Designing a minibinder against a HicB family antitoxin

The binder covers a surface of the HicB family antitoxin from a Bacillota bacterium that takes in strands, an adjoining helix, nearby loops and part of the C-terminal tail. Every structure and effect described here comes from computation, and none has been checked by experiment.

Target sequence: MTAIDKGDLFGYAARLTRIAPEDGGGWLAEVPELPGCMSDGETPEDALSSVREAIECWLAAALEDGDTPPVPRAYEVAEYSGKFTLRVPVSLHRALSETAKQEGVSLNQLVLSVVSAAVGADPIRPSLVPRHTSFRWYFPAKRHRERVLDREPE

Starting binder, 64 residues: MSKEEEKKFKKALEEFYEYVEEKGLSPEEAYLYLRKNYKEIFDEYFEKKYGKPMYSFYFPLILR

In silico complex, binder last:
């Protein structure tokens, strides 16, 4: 019971769903971690093969736009436990403990809130596009090629 | 590719985007609508311009 070879999908998970007969049938492959990355095929295998190409194009588009692609969730979990040890001066430890008591929170909760504010309001929160946002085709084009489909009037 | 063929594709693309926006289609709904109603014209365009049919590419969300 082995999952899809991650080398084929660059570490991203694919979601397969049956396409209703009234929509032409077949299988839709979506990559939830890469918004808008999807393709289809007549069989699950065909859909997966097609979505692999879609991932490559998605990543190329991100690089062309100067964006950093999301780290695959499987890699993210493996790299970070969310736990680390910090040694502080005794006086700082006392100040944090007293402040936490005064605010009615645990020491851990106080530190978490301060650090979160300092590094941004949740750096691990995904930046997701709403489902009803307009979208455009991205064409695999050379750097200087015109991207007319990316410039819809607003 | 001929000038006429590019105009035909651009018209189809404009019609598609107008429909998607008018109906507020999700990316999945828009993809399936495109495949159902515009597959031939898009596949011809992609094949002639990029050497691959449309389904060999993908349907990326533009607003990232």
């Amino acid at each position: 019971m082995t999952a899809i070879d991650k080398g084929d999908l660059f570490g991203y998970a694919a979601r397969l769903t049956r396409i209703a007969p009234e929509d032409g049938g077949g299988w839709l492959a979506e990559v939830p971690e890469l918004p808008g990355c999807m393709s289809d095929g007549e069989t699950p295998e065909d859909a997966l093969s097609s979505v692999r190409e879609a991932i490559e194009c998605w990543l190329a588009a991100a690089l062309e736009d100067g964006d950093t692609p999301p780290v695959p969730r499987a890699y993210e979990v493996a790299e970070y436990s969310g736990k680390f040890t910090l040694r502080v001066p005794v006086s700082l430890h006392r100040a944090l403990s007293e402040t936490a008591k005064q605010e009615g929170v645990s020491l851990n909760q106080l530190v978490l809130s301060v650090v979160s504010a300092a590094v941004g309001a949740d750096p691990i929160r995904p930046s997701l596009v709403p489902r009803h946002t307009s979208f455009r085709w991205y064409f695999p084009a050379k750097r200087h090629r015109e991207r007319v489909l990316d410039r819809e009037p607003e | 590719m001929s000038k006429e063929e590019e105009k035909k594709f651009k018209k189809a693309l404009e019609e598609f985007y107008e429909y998607v926006e008018e109906k507020g289609l999700s990316p999945e709904e828009a993809y399936l609508y495109l495949r159902k109603n515009y597959k031939e014209i898009f596949d011809e365009y992609f094949e002639k311009k990029y050497g691959k049919p449309m389904y060999s590419f993908y349907f990326p969300l533009i607003l990232r």

Each round mutates the incumbent, the best design so far, and is judged against it.

Round 1. Does L34W favour or disfavour binding? Prediction: it does neither, and the incumbent stays. Leu34, in the binder's second helix, only grazes target Trp137, and tryptophan finds no lasting contact. The binder shifts, and its Tyr55 loses a backbone hydrogen bond to target Ser39.

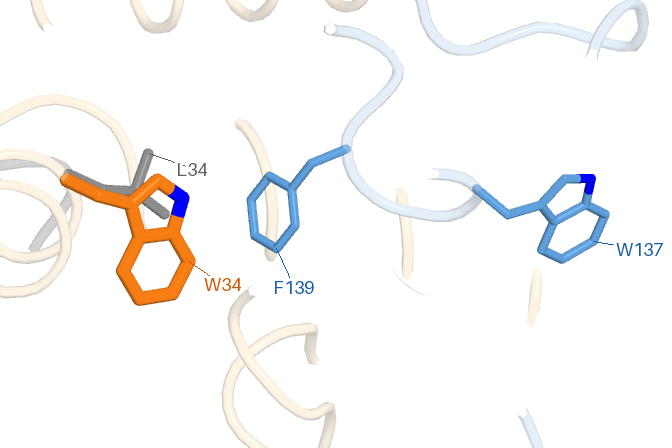
L34W beside target Trp137 and Phe139, with the old side chain gray, the new one orange and target residues blue. Here and below, any dashes link polar atoms that lie close in one sampled model; the text follows the consensus of the predictions, so the two can differ.

Round 2. Keep or cut Y31Q? Prediction: cut; binding worsens sharply. Tyr31, in the second helix, rests against target Leu28, Met38, Ser39 and Asp40, and hydrogen bonds to Asp40's side chain and backbone. With glutamine, the binder cannot be placed reliably. Glutamine can hydrogen bond, but probably cannot replace the ring's broad packing surface.

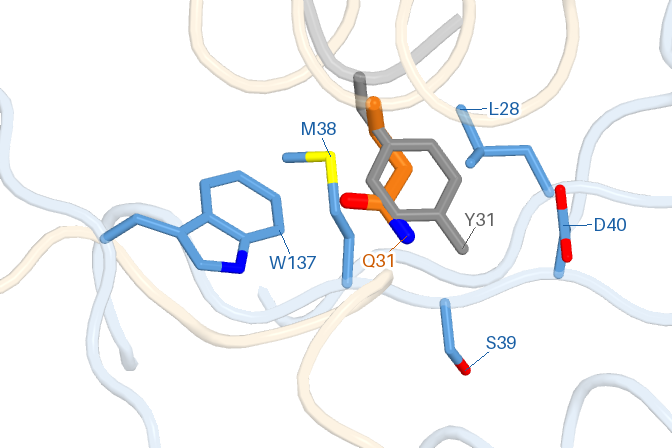
Y31Q with target Leu28, Met38, Ser39 and Asp40.

Round 3. Can K36Y be ordered without risking binding? Prediction: no, binding likely drops. Lys36, further along that helix, hydrogen bonds to the backbone of target Glu22. A flexible, positive side chain may suit this acidic loop, though the variant's placement is too uncertain to tell.

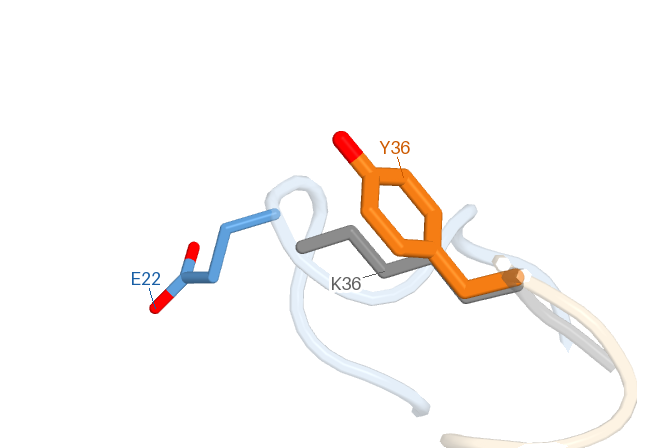
K36Y laid onto the earlier pose, near target Glu22.

Round 4. Would K49G, L61V and L63V disrupt binding? Prediction: yes, binding is disrupted. Lys49, in the second helix, has no stable partner. In the third helix, Leu61 brushes target Gly36 and Phe135, and Leu63 brushes target Ser134. Such faint contacts do not explain the loss, and the variant has no dependable pose. Glycine and valine may weaken the helices.

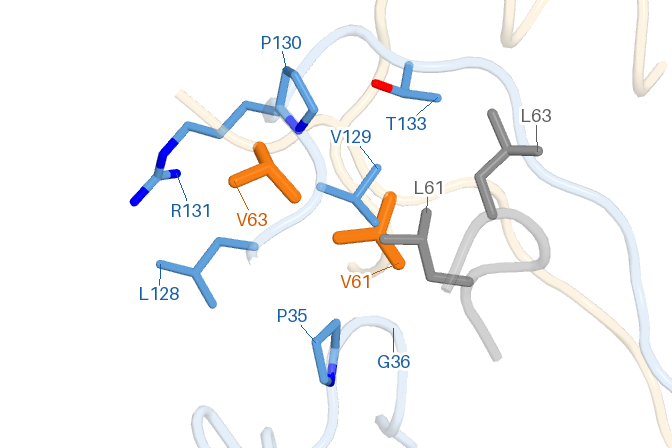
L61V and L63V laid onto the earlier pose, near target Pro35, Gly36 and Leu128 to Arg131.

Round 5. Does M54R favour or disfavour binding? Prediction: it favours binding, and becomes the incumbent. Met54, in the loop before the third helix, lies against target Trp137. Arginine instead forms a salt bridge with target Asp40 and hydrogen bonds to its backbone, a plausible benefit of positive charge here. As the binder shifts, its Ser56 replaces Tyr55 in bonding to target Ser39, and its Phe57 meets target Ser50.

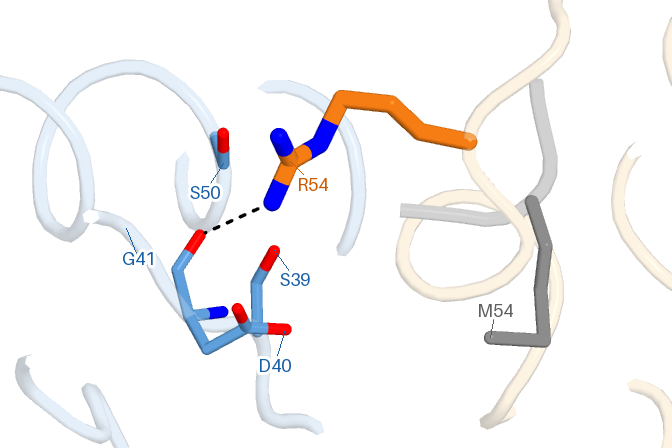
M54R with target Ser39, Asp40 and Ser50, the old binder laid onto the new pose.

Round 6. Keep or cut P60S? Prediction: keep; binding improves, and P60S joins M54R in the incumbent. Pro60, in the third helix, packs against target Cys37 and Trp58. Serine retains Trp58 and nestles against target Gly36, making a backbone-to-backbone hydrogen bond. Proline lacks an amide hydrogen, so replacing it may permit this bond. The pose adjusts: binder Arg54 bonds to target Ser50, and binder Phe57 reaches target Ala54 and Cys57.

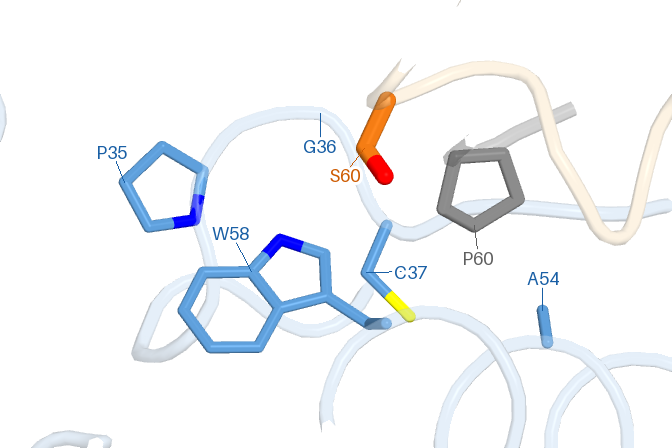
P60S with target Gly36, Cys37 and Trp58.

Round 7. Is F57S safe to order? Prediction: no, binding likely falls. Phe57, in the third helix, spreads over Ser50, Glu53, Ala54 and Cys57 of the target's helix. Serine touches only Glu53 and is probably too small to cover the patch, although binder Tyr17 gains contact with target Pro140.

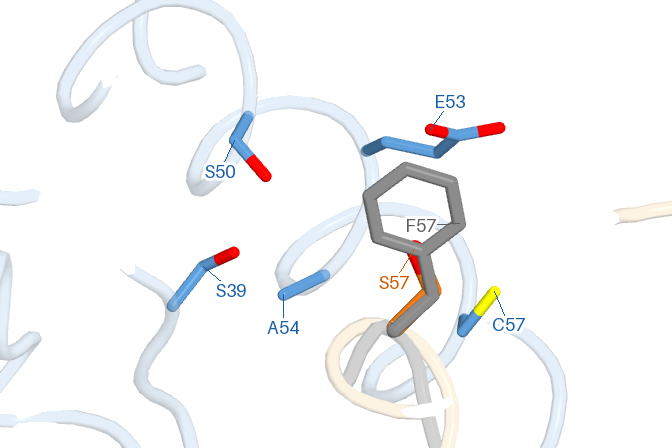
F57S with target Ser50, Glu53, Ala54 and Cys57.

Round 8. Would R35G disrupt binding? Prediction: yes, binding weakens. Arg35, in the second helix, pairs with target Asp40 in a salt bridge and hydrogen bonds to the backbone of target Asp23 and Gly25. Glycine has no side chain to do either. A new salt bridge from binder Glu28 to target Arg15 apparently cannot compensate.

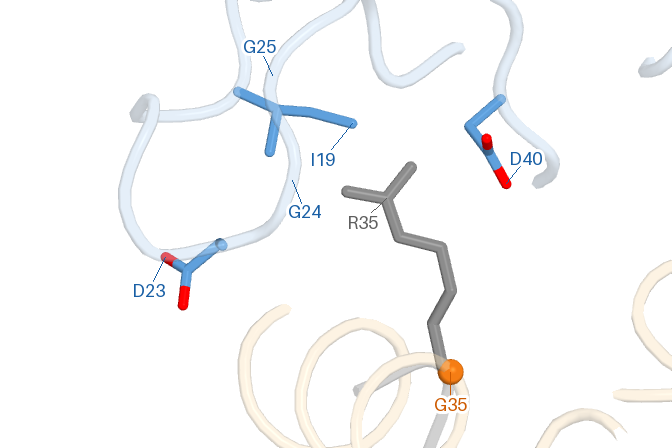
R35G with target Asp23, Gly25 and Asp40.

Round 9. Do K36N, Y50F and L63F favour or disfavour binding? Prediction: together they disfavour it. Position 36 swaps a now faint contact with target Glu22 for a hydrogen bond to target Asp23's backbone. Position 50, late in the second helix, leaves target Pro153, and position 63 touches the target only lightly either way. The binder shifts, losing links from its Lys52 to target Glu53 and its Arg54 to target Asp40's backbone. No single mutation can be blamed.

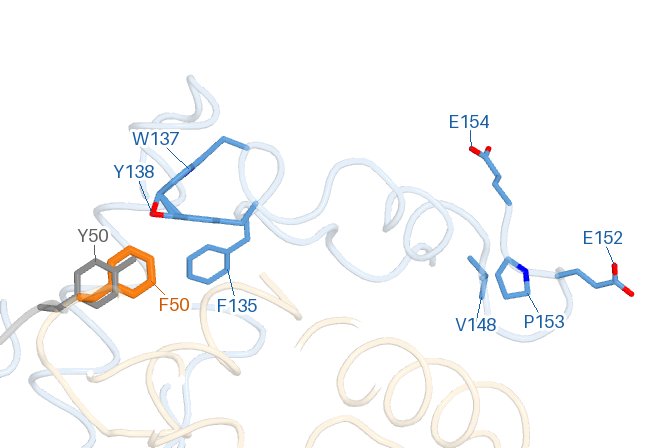
Y50F with target Val148, Glu152 and Pro153.

Round 10. Keep or cut Y31I, Y50R and K52R? Prediction: cut; binding worsens greatly. The set replaces Tyr31 at the target's strands, Tyr50 on target Pro153, and the loop residue Lys52, which pairs with target Glu53. No trustworthy pose emerges. Round 2 makes losing Tyr31 the leading suspect, but the effects are not separated.

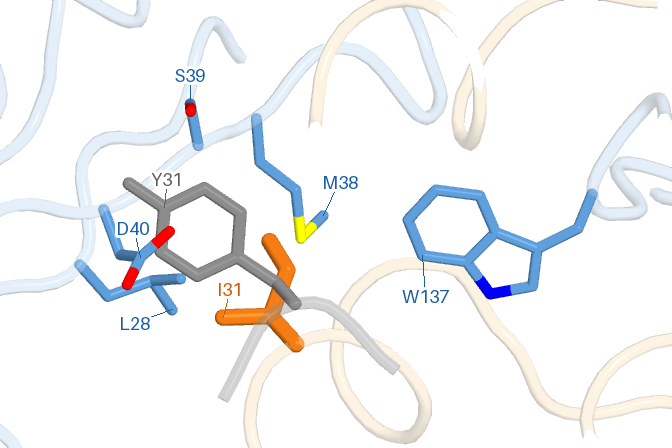
Y31I with target Leu28, Met38, Ser39 and Asp40.

Round 11. Can Y50H be ordered without risking binding? Prediction: no, binding likely declines. Tyr50 leans on target Pro153, whereas histidine lies against target Glu152. Aromatic rings often stack well on proline, but the phenylalanine in round 9 also loses this contact, so tyrosine's extra reach may matter.

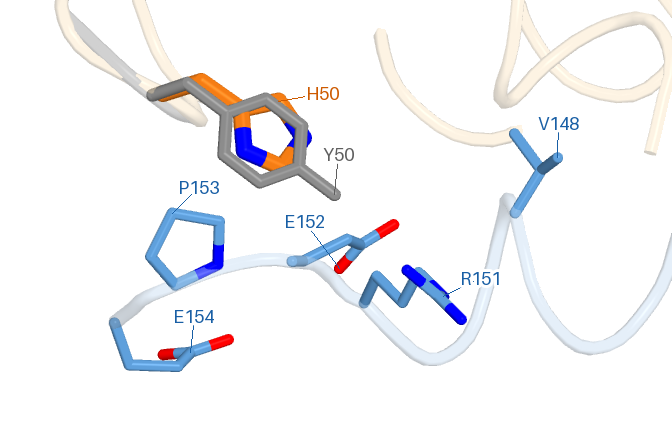
Y50H with target Glu152 and Pro153.

Round 12. Would Y31L disrupt binding? Prediction: yes, severely. Leucine is hydrophobic but lacks Tyr31's ring and the hydroxyl suited to bonding with target Asp40, and the binder's placement becomes uncertain. Taken with glutamine and isoleucine, this suggests the site needs flat packing and hydrogen bonding together.

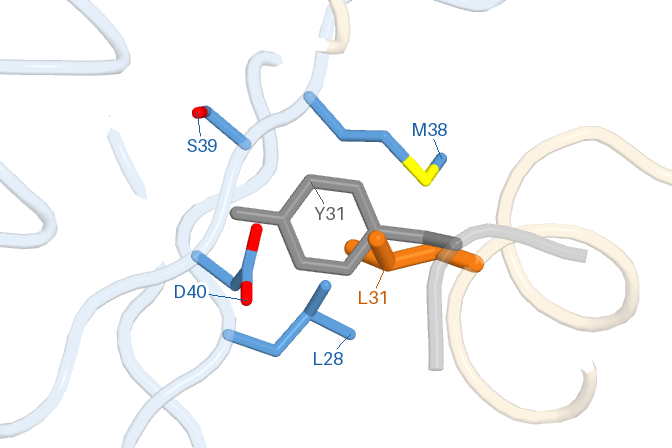
Y31L with target Leu28, Met38, Ser39 and Asp40.

Round 13. Does L13Q favour or disfavour binding? Prediction: it disfavours binding. Leu13, in the first helix, packs against Leu149 in the target's tail, while polar glutamine finds no regular partner. Losing that hydrophobic pairing may drive the accompanying shift, which adds some contacts but separates binder Tyr17 from target Arg145 and binder Lys52 from target Glu53.

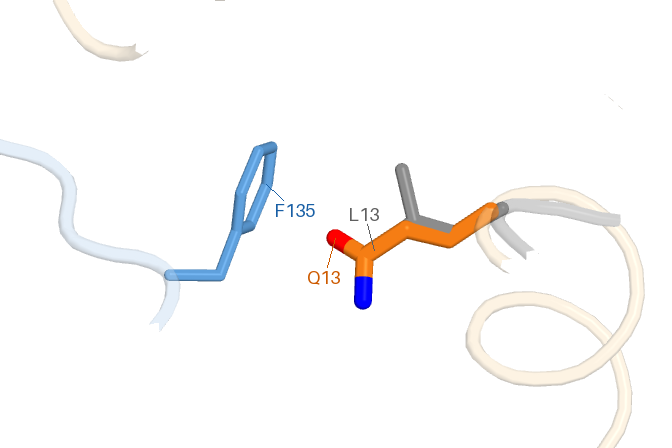
L13Q with target Phe135, the old binder laid onto the new pose.

Round 14. Keep or cut F57I? Prediction: cut; binding worsens. Like serine, isoleucine keeps only target Glu53 from the patch under Phe57, and binder Ser60 also loses its packing on target Gly36. Hydrophobicity alone seems insufficient without the ring's breadth.

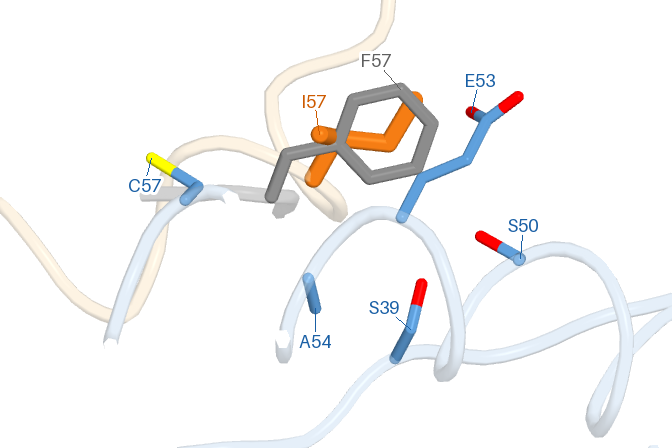
F57I with target Ser50, Glu53, Ala54 and Cys57.

Round 15. Are E28D, L32A and Y50W safe to order? Prediction: no, binding likely drops steeply. In the second helix, Glu28 touches target Leu28 close to the like-charged target Glu30, Leu32 covers target Ile19 and Asp23, and Tyr50 meets target Pro153. Aspartate keeps the negative charge, alanine removes packing surface and tryptophan adds bulk. Any could contribute, and the modelled pose is too doubtful to interpret.

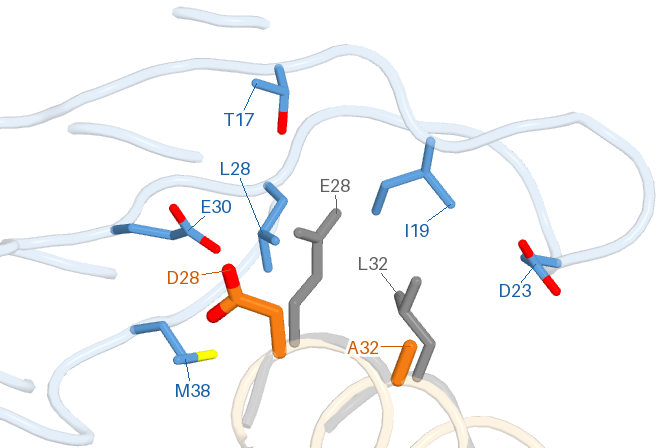
E28D and L32A laid onto the earlier pose, with target Ile19, Asp23, Leu28 and Glu30.

Round 16. Would E6K, K7E and E28R disrupt binding? Prediction: no, they enhance it, and all are carried forward. Positions 6 and 7, in the first helix, make no sustained target contact before or after. Arg28 still packs on target Leu28, turns the like-charge encounter with target Glu30 into a salt bridge, and hydrogen bonds to target Thr17. Binder Arg64 also meets target His144. The reversal at 28 is the likeliest cause, though it is not tested alone.

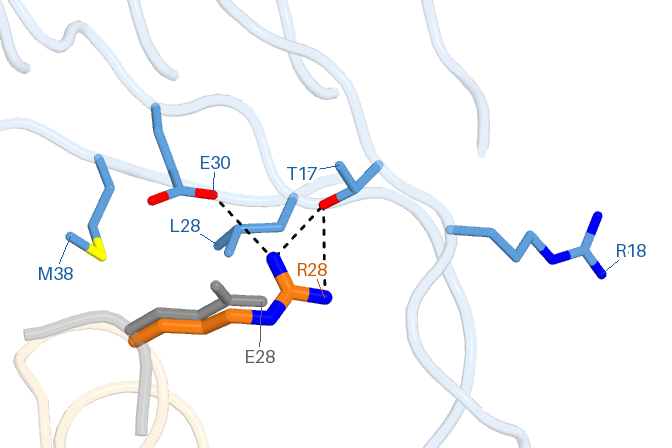
E28R with target Thr17, Leu28 and Glu30.

The best design carries E6K, K7E, E28R, M54R and P60S. It has a confidently modelled interface and is predicted to bind far better than the start.

Final binder: MSKEEKEKFKKALEEFYEYVEEKGLSPREAYLYLRKNYKEIFDEYFEKKYGKPRYSFYFSLILR

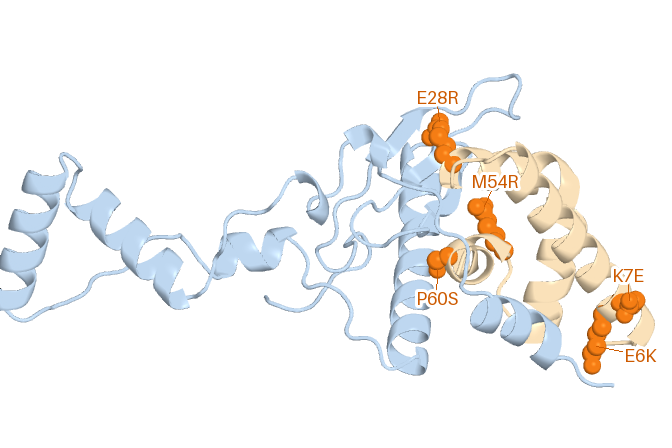
The final complex, with the target pale blue, the binder pale orange and the mutated side chains as orange spheres.

The predictions favour a binder anchored on the target's strands by Tyr31, whose ring and hydroxyl suit the patch around target Met38 and Asp40. They favour arginines at binder positions 35 and 54, near target Asp40, and probably at 28, facing target Glu30. Binder position 57 wants a broad aromatic ring against the target's helix, and position 60 does better with serine than proline beside target Gly36. Binder Leu13 and Tyr50 are worth keeping against the target's tail, as is Lys36 by the acidic loop. The changes to avoid are non-aromatic replacements at 31 or 57, removing the side chain at 35, and a polar residue at 13.